The binder covers a largely helical surface of a bacterial nucleotidyltransferase, where a phenylalanine lies among small and polar side chains, with arginines and glutamates around the edge.

Target sequence: MTEDIRWKQRFHNYTNALQTLTEAVELGQQRPLTKLEKQGLIQGFEFTHELGWNVLKDYLESKGFTGIIGSRDTTRLAFKNALVADGDVWMDMIKDRNQTSHTYNLDVAERIAQDILQRFYPAFVALSATMVALRNAPDPQA

Starting minibinder, 64 residues: MLTELERKVRTLAIEIMQEAIEDGDKDEFEMMKEKLEEYFRKNPDEELKRKAEKLVKEGEKKFA

Computed backbone of the complex, before any changes:
């Protein structure tokens, strides 16, 4: 039954993506990343964010919310429902995600990489903890 | 390093797509297809691309 719920399945995939991203983040916290390492970090961010906001959307829909259109709407509703603590950080993810096609520009790539290391990665970790708690919450009807 | 990280992300996306096909999860299949197409456009890897294309054809038949 728990494996049939859409947000829990997507959350499982999110945790695998987050684990992969964590490897790059830990390297970047030890030393400055090279140009190629920043590209991998950015790709990991794009993938993790895509899964993360869809986990939020699937969860909200499982709770009866309807009419959720896209990542910005999902993010706003998730913040209103205390699924994310810092709505501004999640909104900035959307902004930076839209700029990742311009990472040939070294200044753009550097700014996005720093946002990931300093702001976005901690927010992904916080989401993981929130959704683990929700996944493990007992169902009194079971 | 980063080449390895990029490879790991793409491999994970391929694994998720395969699982989505097995589970009948069309939405997850379509999301992974879109992400992999985007990744191969930016930085091709012929071995992983071939593997992904095989799974895309398999999923398209299943969800047709």
């Amino acid at each position: 039954m728990t494996e049939d719920i859409r947000w829990k399945q997507r959350f499982h995939n999110y945790t695998n993506a987050l684990q992969t991203l964590t490897e790059a983040v830990e390297l970047g916290q030890q030393r400055p990343l090279t140009k190629l390492e920043k590209q991998g970090l950015i790709q990991g961010f794009e993938f993790t964010h895509e899964l993360g906001w869809n986990v939020l959307k699937d969860y909200l829909e499982s709770k009866g919310f309807t009419g959720i259109i896209g990542s910005r709407d999902t993010t706003r509703l998730a913040f209103k429902n205390a699924l994310v603590a810092d709505g501004d950080v999640w909104m900035d993810m959307i902004k930076d995600r839209n700029q990742t096609s311009h990472t040939y520009n070294l200044d753009v790539a550097e700014r996005i990489a720093q946002d990931i290391l300093q702001r976005f990665y901690p927010a992904f970790v916080a989401l993981s903890a929130t959704m683990v708690a929700l996944r493990n919450a007992p169902d009194p009807q079971a | 390093m980063l080449t390895e990280l990029e490879r790991k992300v793409r491999t994970l996306a391929i694994e998720i797509m395969q699982e989505a096909i097995e589970d009948g999860d069309k939405d997850e299949f379509e999301m992974m297809k879109e992400k992999l197409e985007e990744y191969f456009r930016k930085n091709p890897d012929e071995e992983l691309k071939r593997k992904a294309e095989k799974l895309v054809k398999e999923g398209e038949k299943k969800f047709a």

The binder's first helix lays L5 against target T20, A24 and G40, then brings V9, L12, A13 and I16 around target F47. Its second helix reaches the same ring with M32 and Y39, and forms salt bridges to target R6, R10, E46 and E50. None of these binders has been made or assayed; structures and binding effects alike are computed. Each variant is built on, and compared with, the best design so far, called the parent.

The first variant combines T3S and V9T and is predicted to bind better. In the binder's N-terminal loop, S3 rests against target L36, whereas T3 has no steady partner. T9 keeps valine's branched shape and its contacts with target Q43 and F47 while adding a hydroxyl. Nearby, binder E6 now reaches target Q39, and binder R10 hydrogen-bonds to target Q43. This end of the helix may sit more snugly, though neither mutation can be credited alone. Both are carried forward.

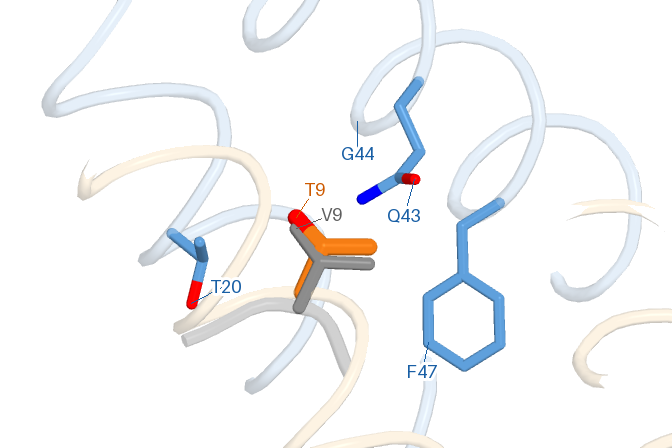
V9T, with the old side chain in gray, the new one in orange, and target T20, Q43, G44 and F47 in blue. The close-ups each come from a single predicted structure, whose polar contacts are dashed; some don't hold up in repeat predictions, and the text doesn't count them.

With M1Y and D27Y, the modelled interaction gets much weaker. Binder M1 only grazes target L36, and Y1 finds no lasting contact. On the second helix, D27 gives up a salt bridge with target R6, and Y27 instead lies against target R10 and hydrogen-bonds to target N54. A bulky neutral ring may suit this arginine-rich edge less than a carboxylate, but the two mutations cannot be separated.

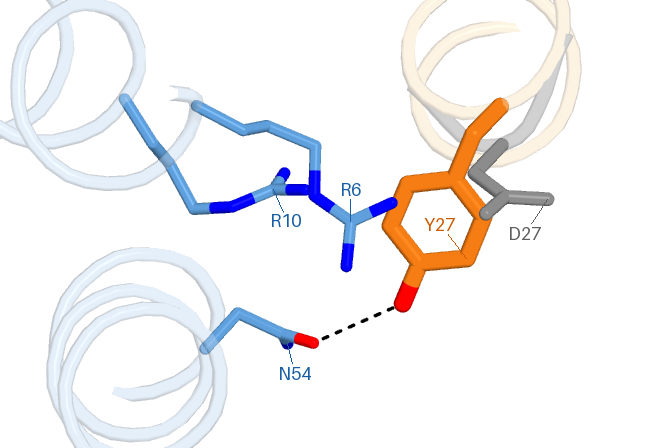
D27Y beside target R6, R10 and N54.

R10F, on the binder's first helix, is predicted to diminish binding sharply. The phenyl ring touches target Q43 but cannot replace arginine's hydrogen bond to it. Binder E6 also loses its backbone hydrogen bond to that glutamine, Y39 leaves target F47, and K42 loses its salt bridge with target E46, suggesting that both helices are unsettled.

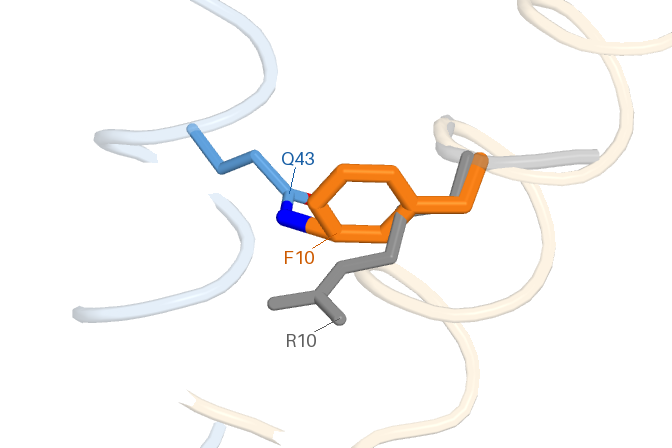
Binder R10F next to target Q43.

The variant carrying A13W and K42M is a far poorer predicted binder. W13 touches target F47, as alanine does, but needs much more room. On the second helix, M42 holds no steady contact, whereas lysine pairs with target E46 and hydrogen-bonds to target T100. The backbone hydrogen bond from binder E6 to target Q43 also goes. Crowding, lost polar contacts or both could be responsible.

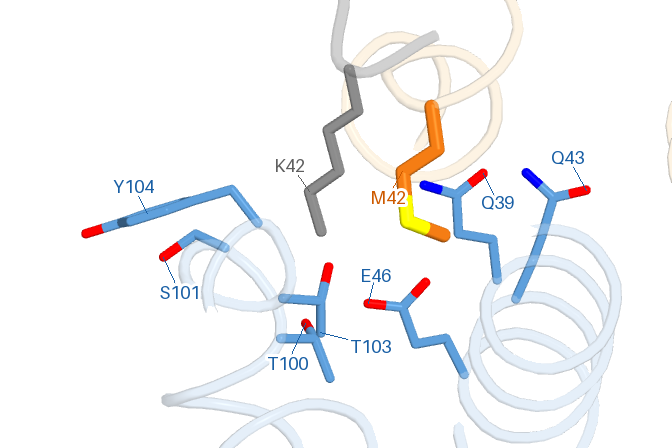
K42M with nearby target residues, including Q43, E46 and T100.

L12V is expected to give a weaker binder. From the first helix, leucine spans target N16, A17 and F47, while the shorter valine reaches only N16. Binder Y39 also comes off target F47, and gains elsewhere, such as binder M31 against target L51, apparently do not make up for the missing reach.

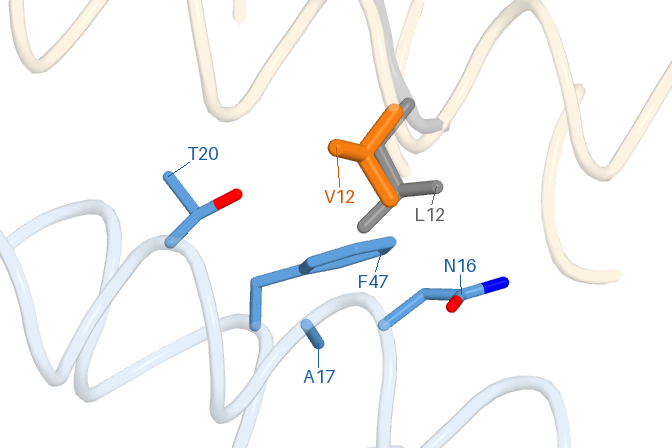
L12V facing target N16, A17, T20 and F47.

K54A leaves predicted binding about the same. Neither lysine nor alanine at this third-helix position makes steady contact with the target, which fits the result. The parent is retained.

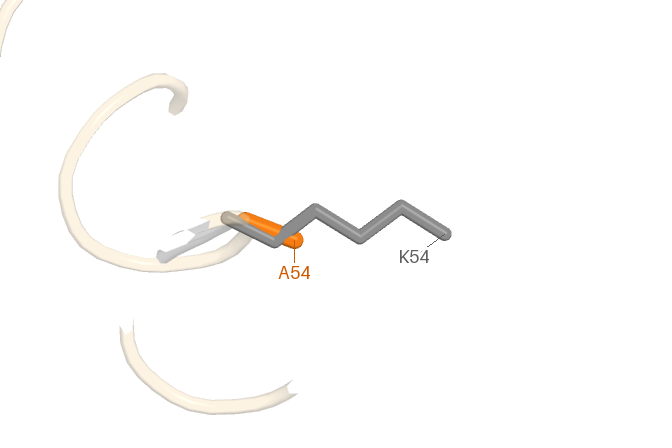
K54A, with no target residue close enough to draw.

K49M, on the same helix, is predicted to boost binding. Again neither side chain engages the target, so the contacts do not explain the gain. An effect on the binder's own fold is possible, but that is conjecture. M49 joins S3 and T9 in the parent.

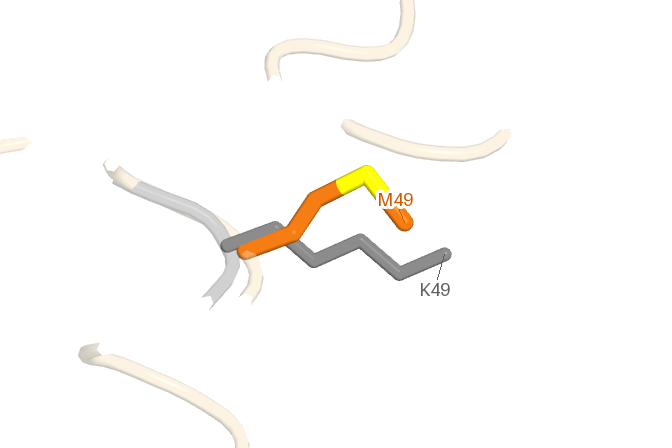
K49M, with no target residue within drawing range.

The A13K variant is predicted to bind far worse. Lysine still touches target F47, but further along the first helix, binder E6 loses its contacts with target Q39 and G40 and its backbone hydrogen bond to Q43. A long, charged side chain in alanine's space plausibly levers the helix off the surface.

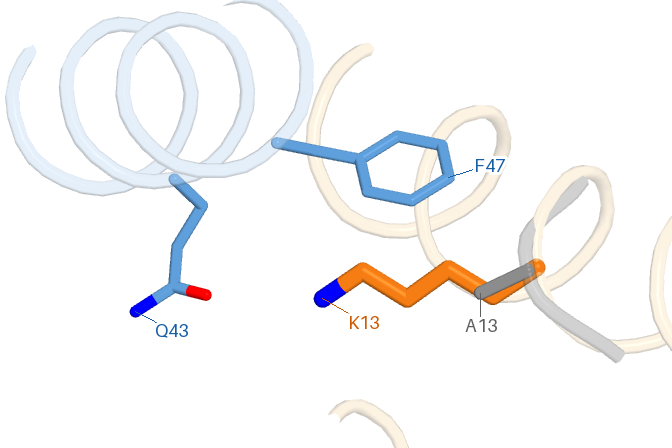
A13K alongside target Q43 and F47.

Reversing two charges on the second helix, with E28R and E38K, makes the modelled interaction much weaker. In the parent, E28 forms a salt bridge with target R10 and a hydrogen bond with target N13, while E38 pairs with target R97 despite lying near the acidic target E46. The variant cannot be placed reliably, so its contacts are unknown. Repulsion from the target's arginines is a reasonable guess for either mutation.

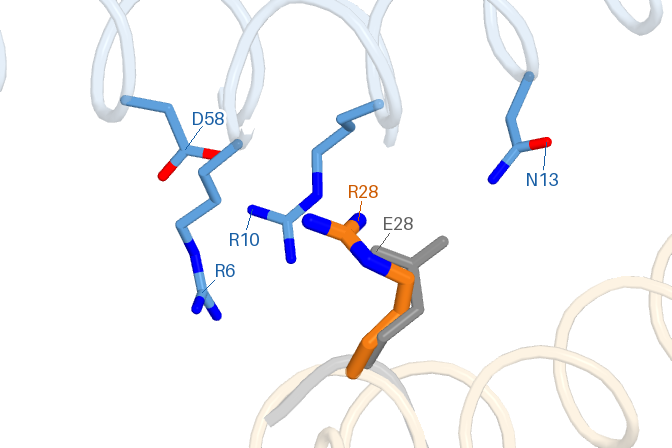
E28R, with the variant overlaid on the parent's pose, near target R6, R10, N13 and D58.

Y39F makes little difference to predicted binding. Phenylalanine lies against target Q43 and F47 just as tyrosine does, suggesting that the ring matters more than the hydroxyl at this second-helix position. The parent keeps Y39.

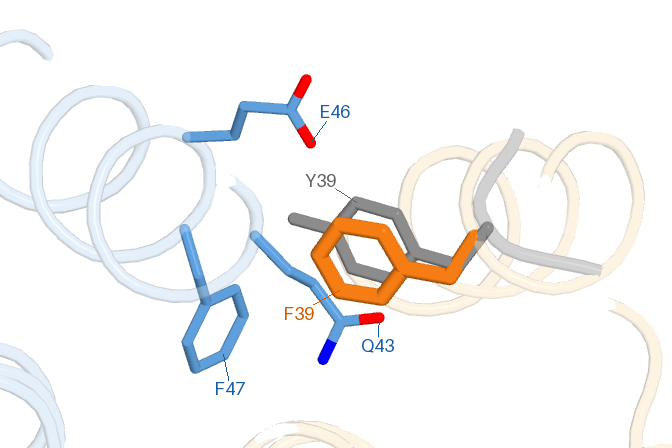
Y39F beside target Q43, E46 and F47.

Together, A13M and K35Q yield a much poorer predicted binder. M13 keeps the contact with target F47, while Q35 stays against target E50 but loses lysine's salt bridge to it. Binder M31 also leaves that glutamate. Removing a positive charge near target R97 evidently does not compensate. Extra bulk at binder position 13 fits the earlier losses, although the missing salt bridge may contribute too.

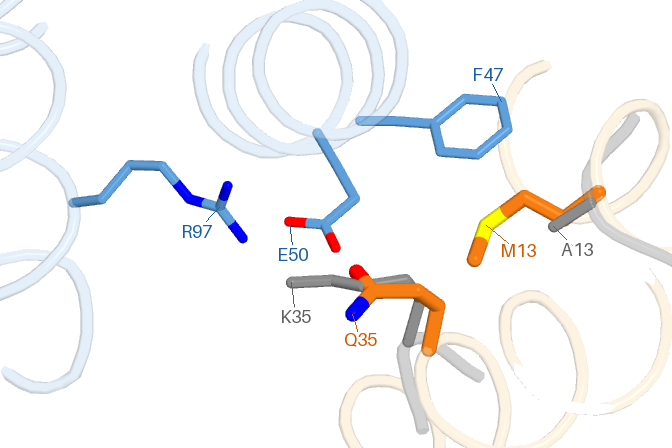
K35Q and A13M with target F47, E50 and R97.

E6Q is predicted to diminish binding. On the first helix, glutamine preserves the contacts with target G40 and Q43, including the backbone hydrogen bond, but no longer touches target Q39. Binder M1 also leaves target L36, and K42 loses its hydrogen bond to target T100. Since the two side chains are nearly the same size, the carboxylate itself seems useful.

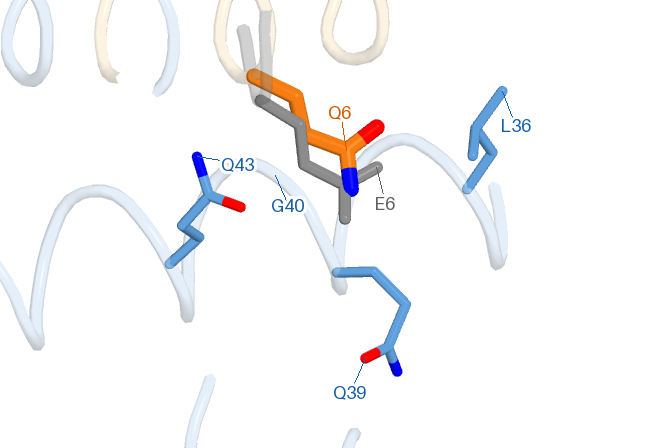
E6Q among target L36, Q39, G40 and Q43.

With I16Y, the modelled interaction is essentially unchanged. Tyrosine keeps isoleucine's contacts with target N13 and F47 and adds a hydrogen bond to the N13 backbone. One turn away, however, binder L12 loses target N16 and F47. The gain and loss may cancel, and I16 stays in the parent.

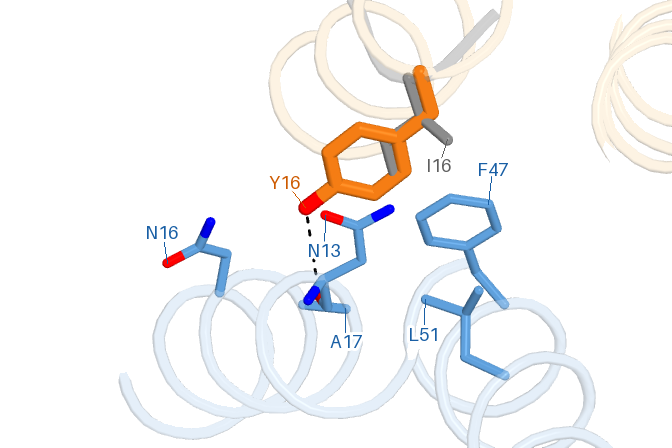
I16Y near target N13, N16, A17, F47 and L51.

At the same position, I16T is predicted to bind worse. Threonine only brushes target N13 and misses F47, and binder Y39 loses that ring as well. Taken with the tyrosine result, this suggests that position 16 tolerates a hydroxyl but needs enough nonpolar bulk to reach the phenylalanine.

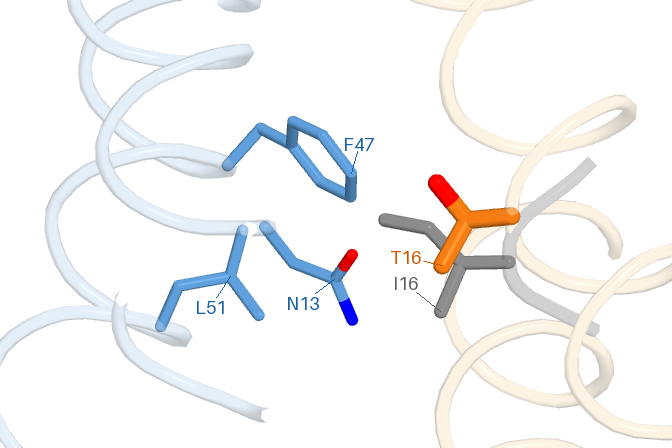
I16T with target N13, F47 and L51.

The L5V variant is expected to be a stronger binder. Near the start of the first helix, valine touches target A24 and G40, as leucine does in the parent. A compact side chain may fit more comfortably over these small residues, but the contacts give no clear explanation. Indeed, binder T9 loses target Q43, D27 loses its salt bridge with target R6, and E28 loses its hydrogen bond to target N13. V5 is carried forward.

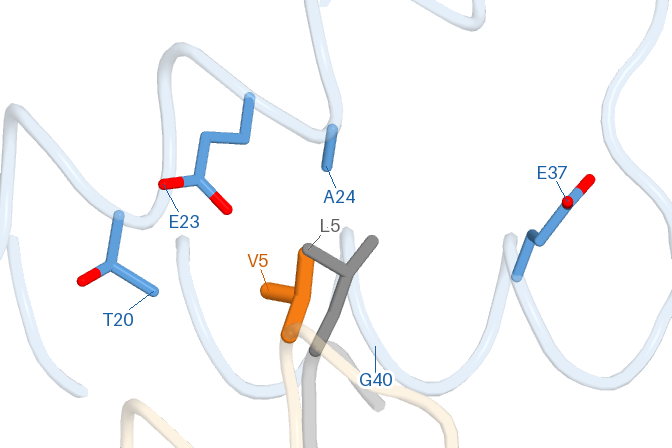
L5V facing target T20, E23, A24, E37 and G40.

A13L makes the modelled interaction far weaker. Leucine retains alanine's contact with target F47, and binder T9 regains target Q43, but binder E6 comes away from target G40. Because leucine is uncharged and usually suits an aromatic partner, size is the likeliest problem it shares with lysine, methionine and tryptophan here.

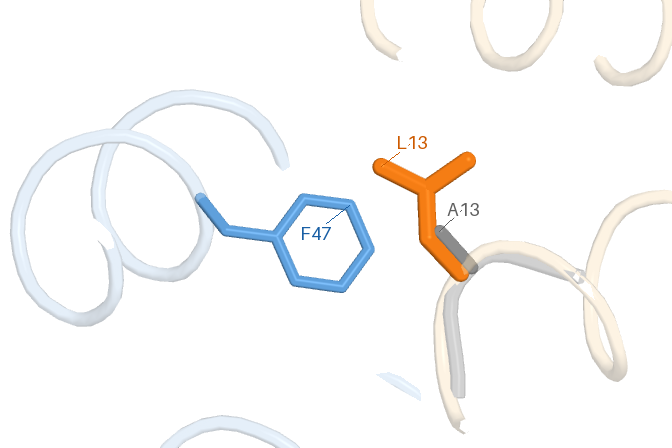
A13L against target F47.

The best design overall carries T3S, L5V, V9T and K49M. It is predicted to bind far better than the starting design, and its interface is modelled with confidence.

Final sequence: MLSEVERKTRTLAIEIMQEAIEDGDKDEFEMMKEKLEEYFRKNPDEELMRKAEKLVKEGEKKFA

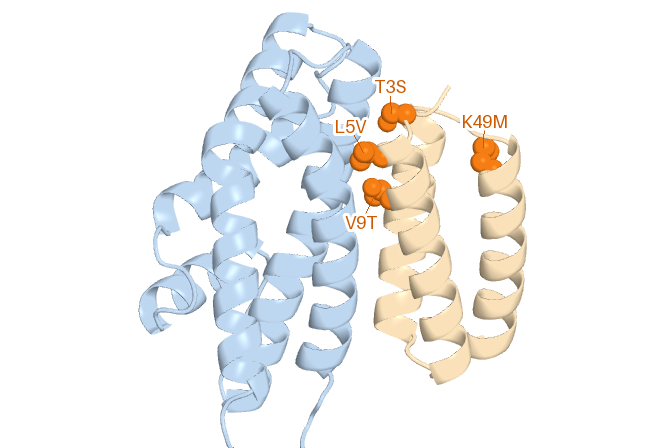
The whole final complex, with the target in pale blue, the binder in pale orange, and side chains that differ from the start as orange spheres.

The predictions favor a binder that fits closely around target F47, using T9, L12, A13, I16, M32 and Y39. Position 13 should stay small, since every variant that enlarges it fares much worse. Position 12 prefers leucine's reach, position 16 accepts isoleucine or tyrosine, and position 39 does about equally well with tyrosine or phenylalanine. Toward the binder's N-terminus, valine suits position 5 over target A24 and G40, S3 and T9 are favored as a pair, and E6 and R10 are best kept beside target Q43.

Around the rim, the favored design matches charges: binder K8 with target E23, D25 and E28 with target R6 and R10, and K35 with target E46 and E50, although no variant isolates these pairs. The changes to avoid are added bulk at binder position 13, shorter side chains at 12 or 16, neutral replacements like those tried at 6 and 10, and reversing the charges at 28 and 38 together.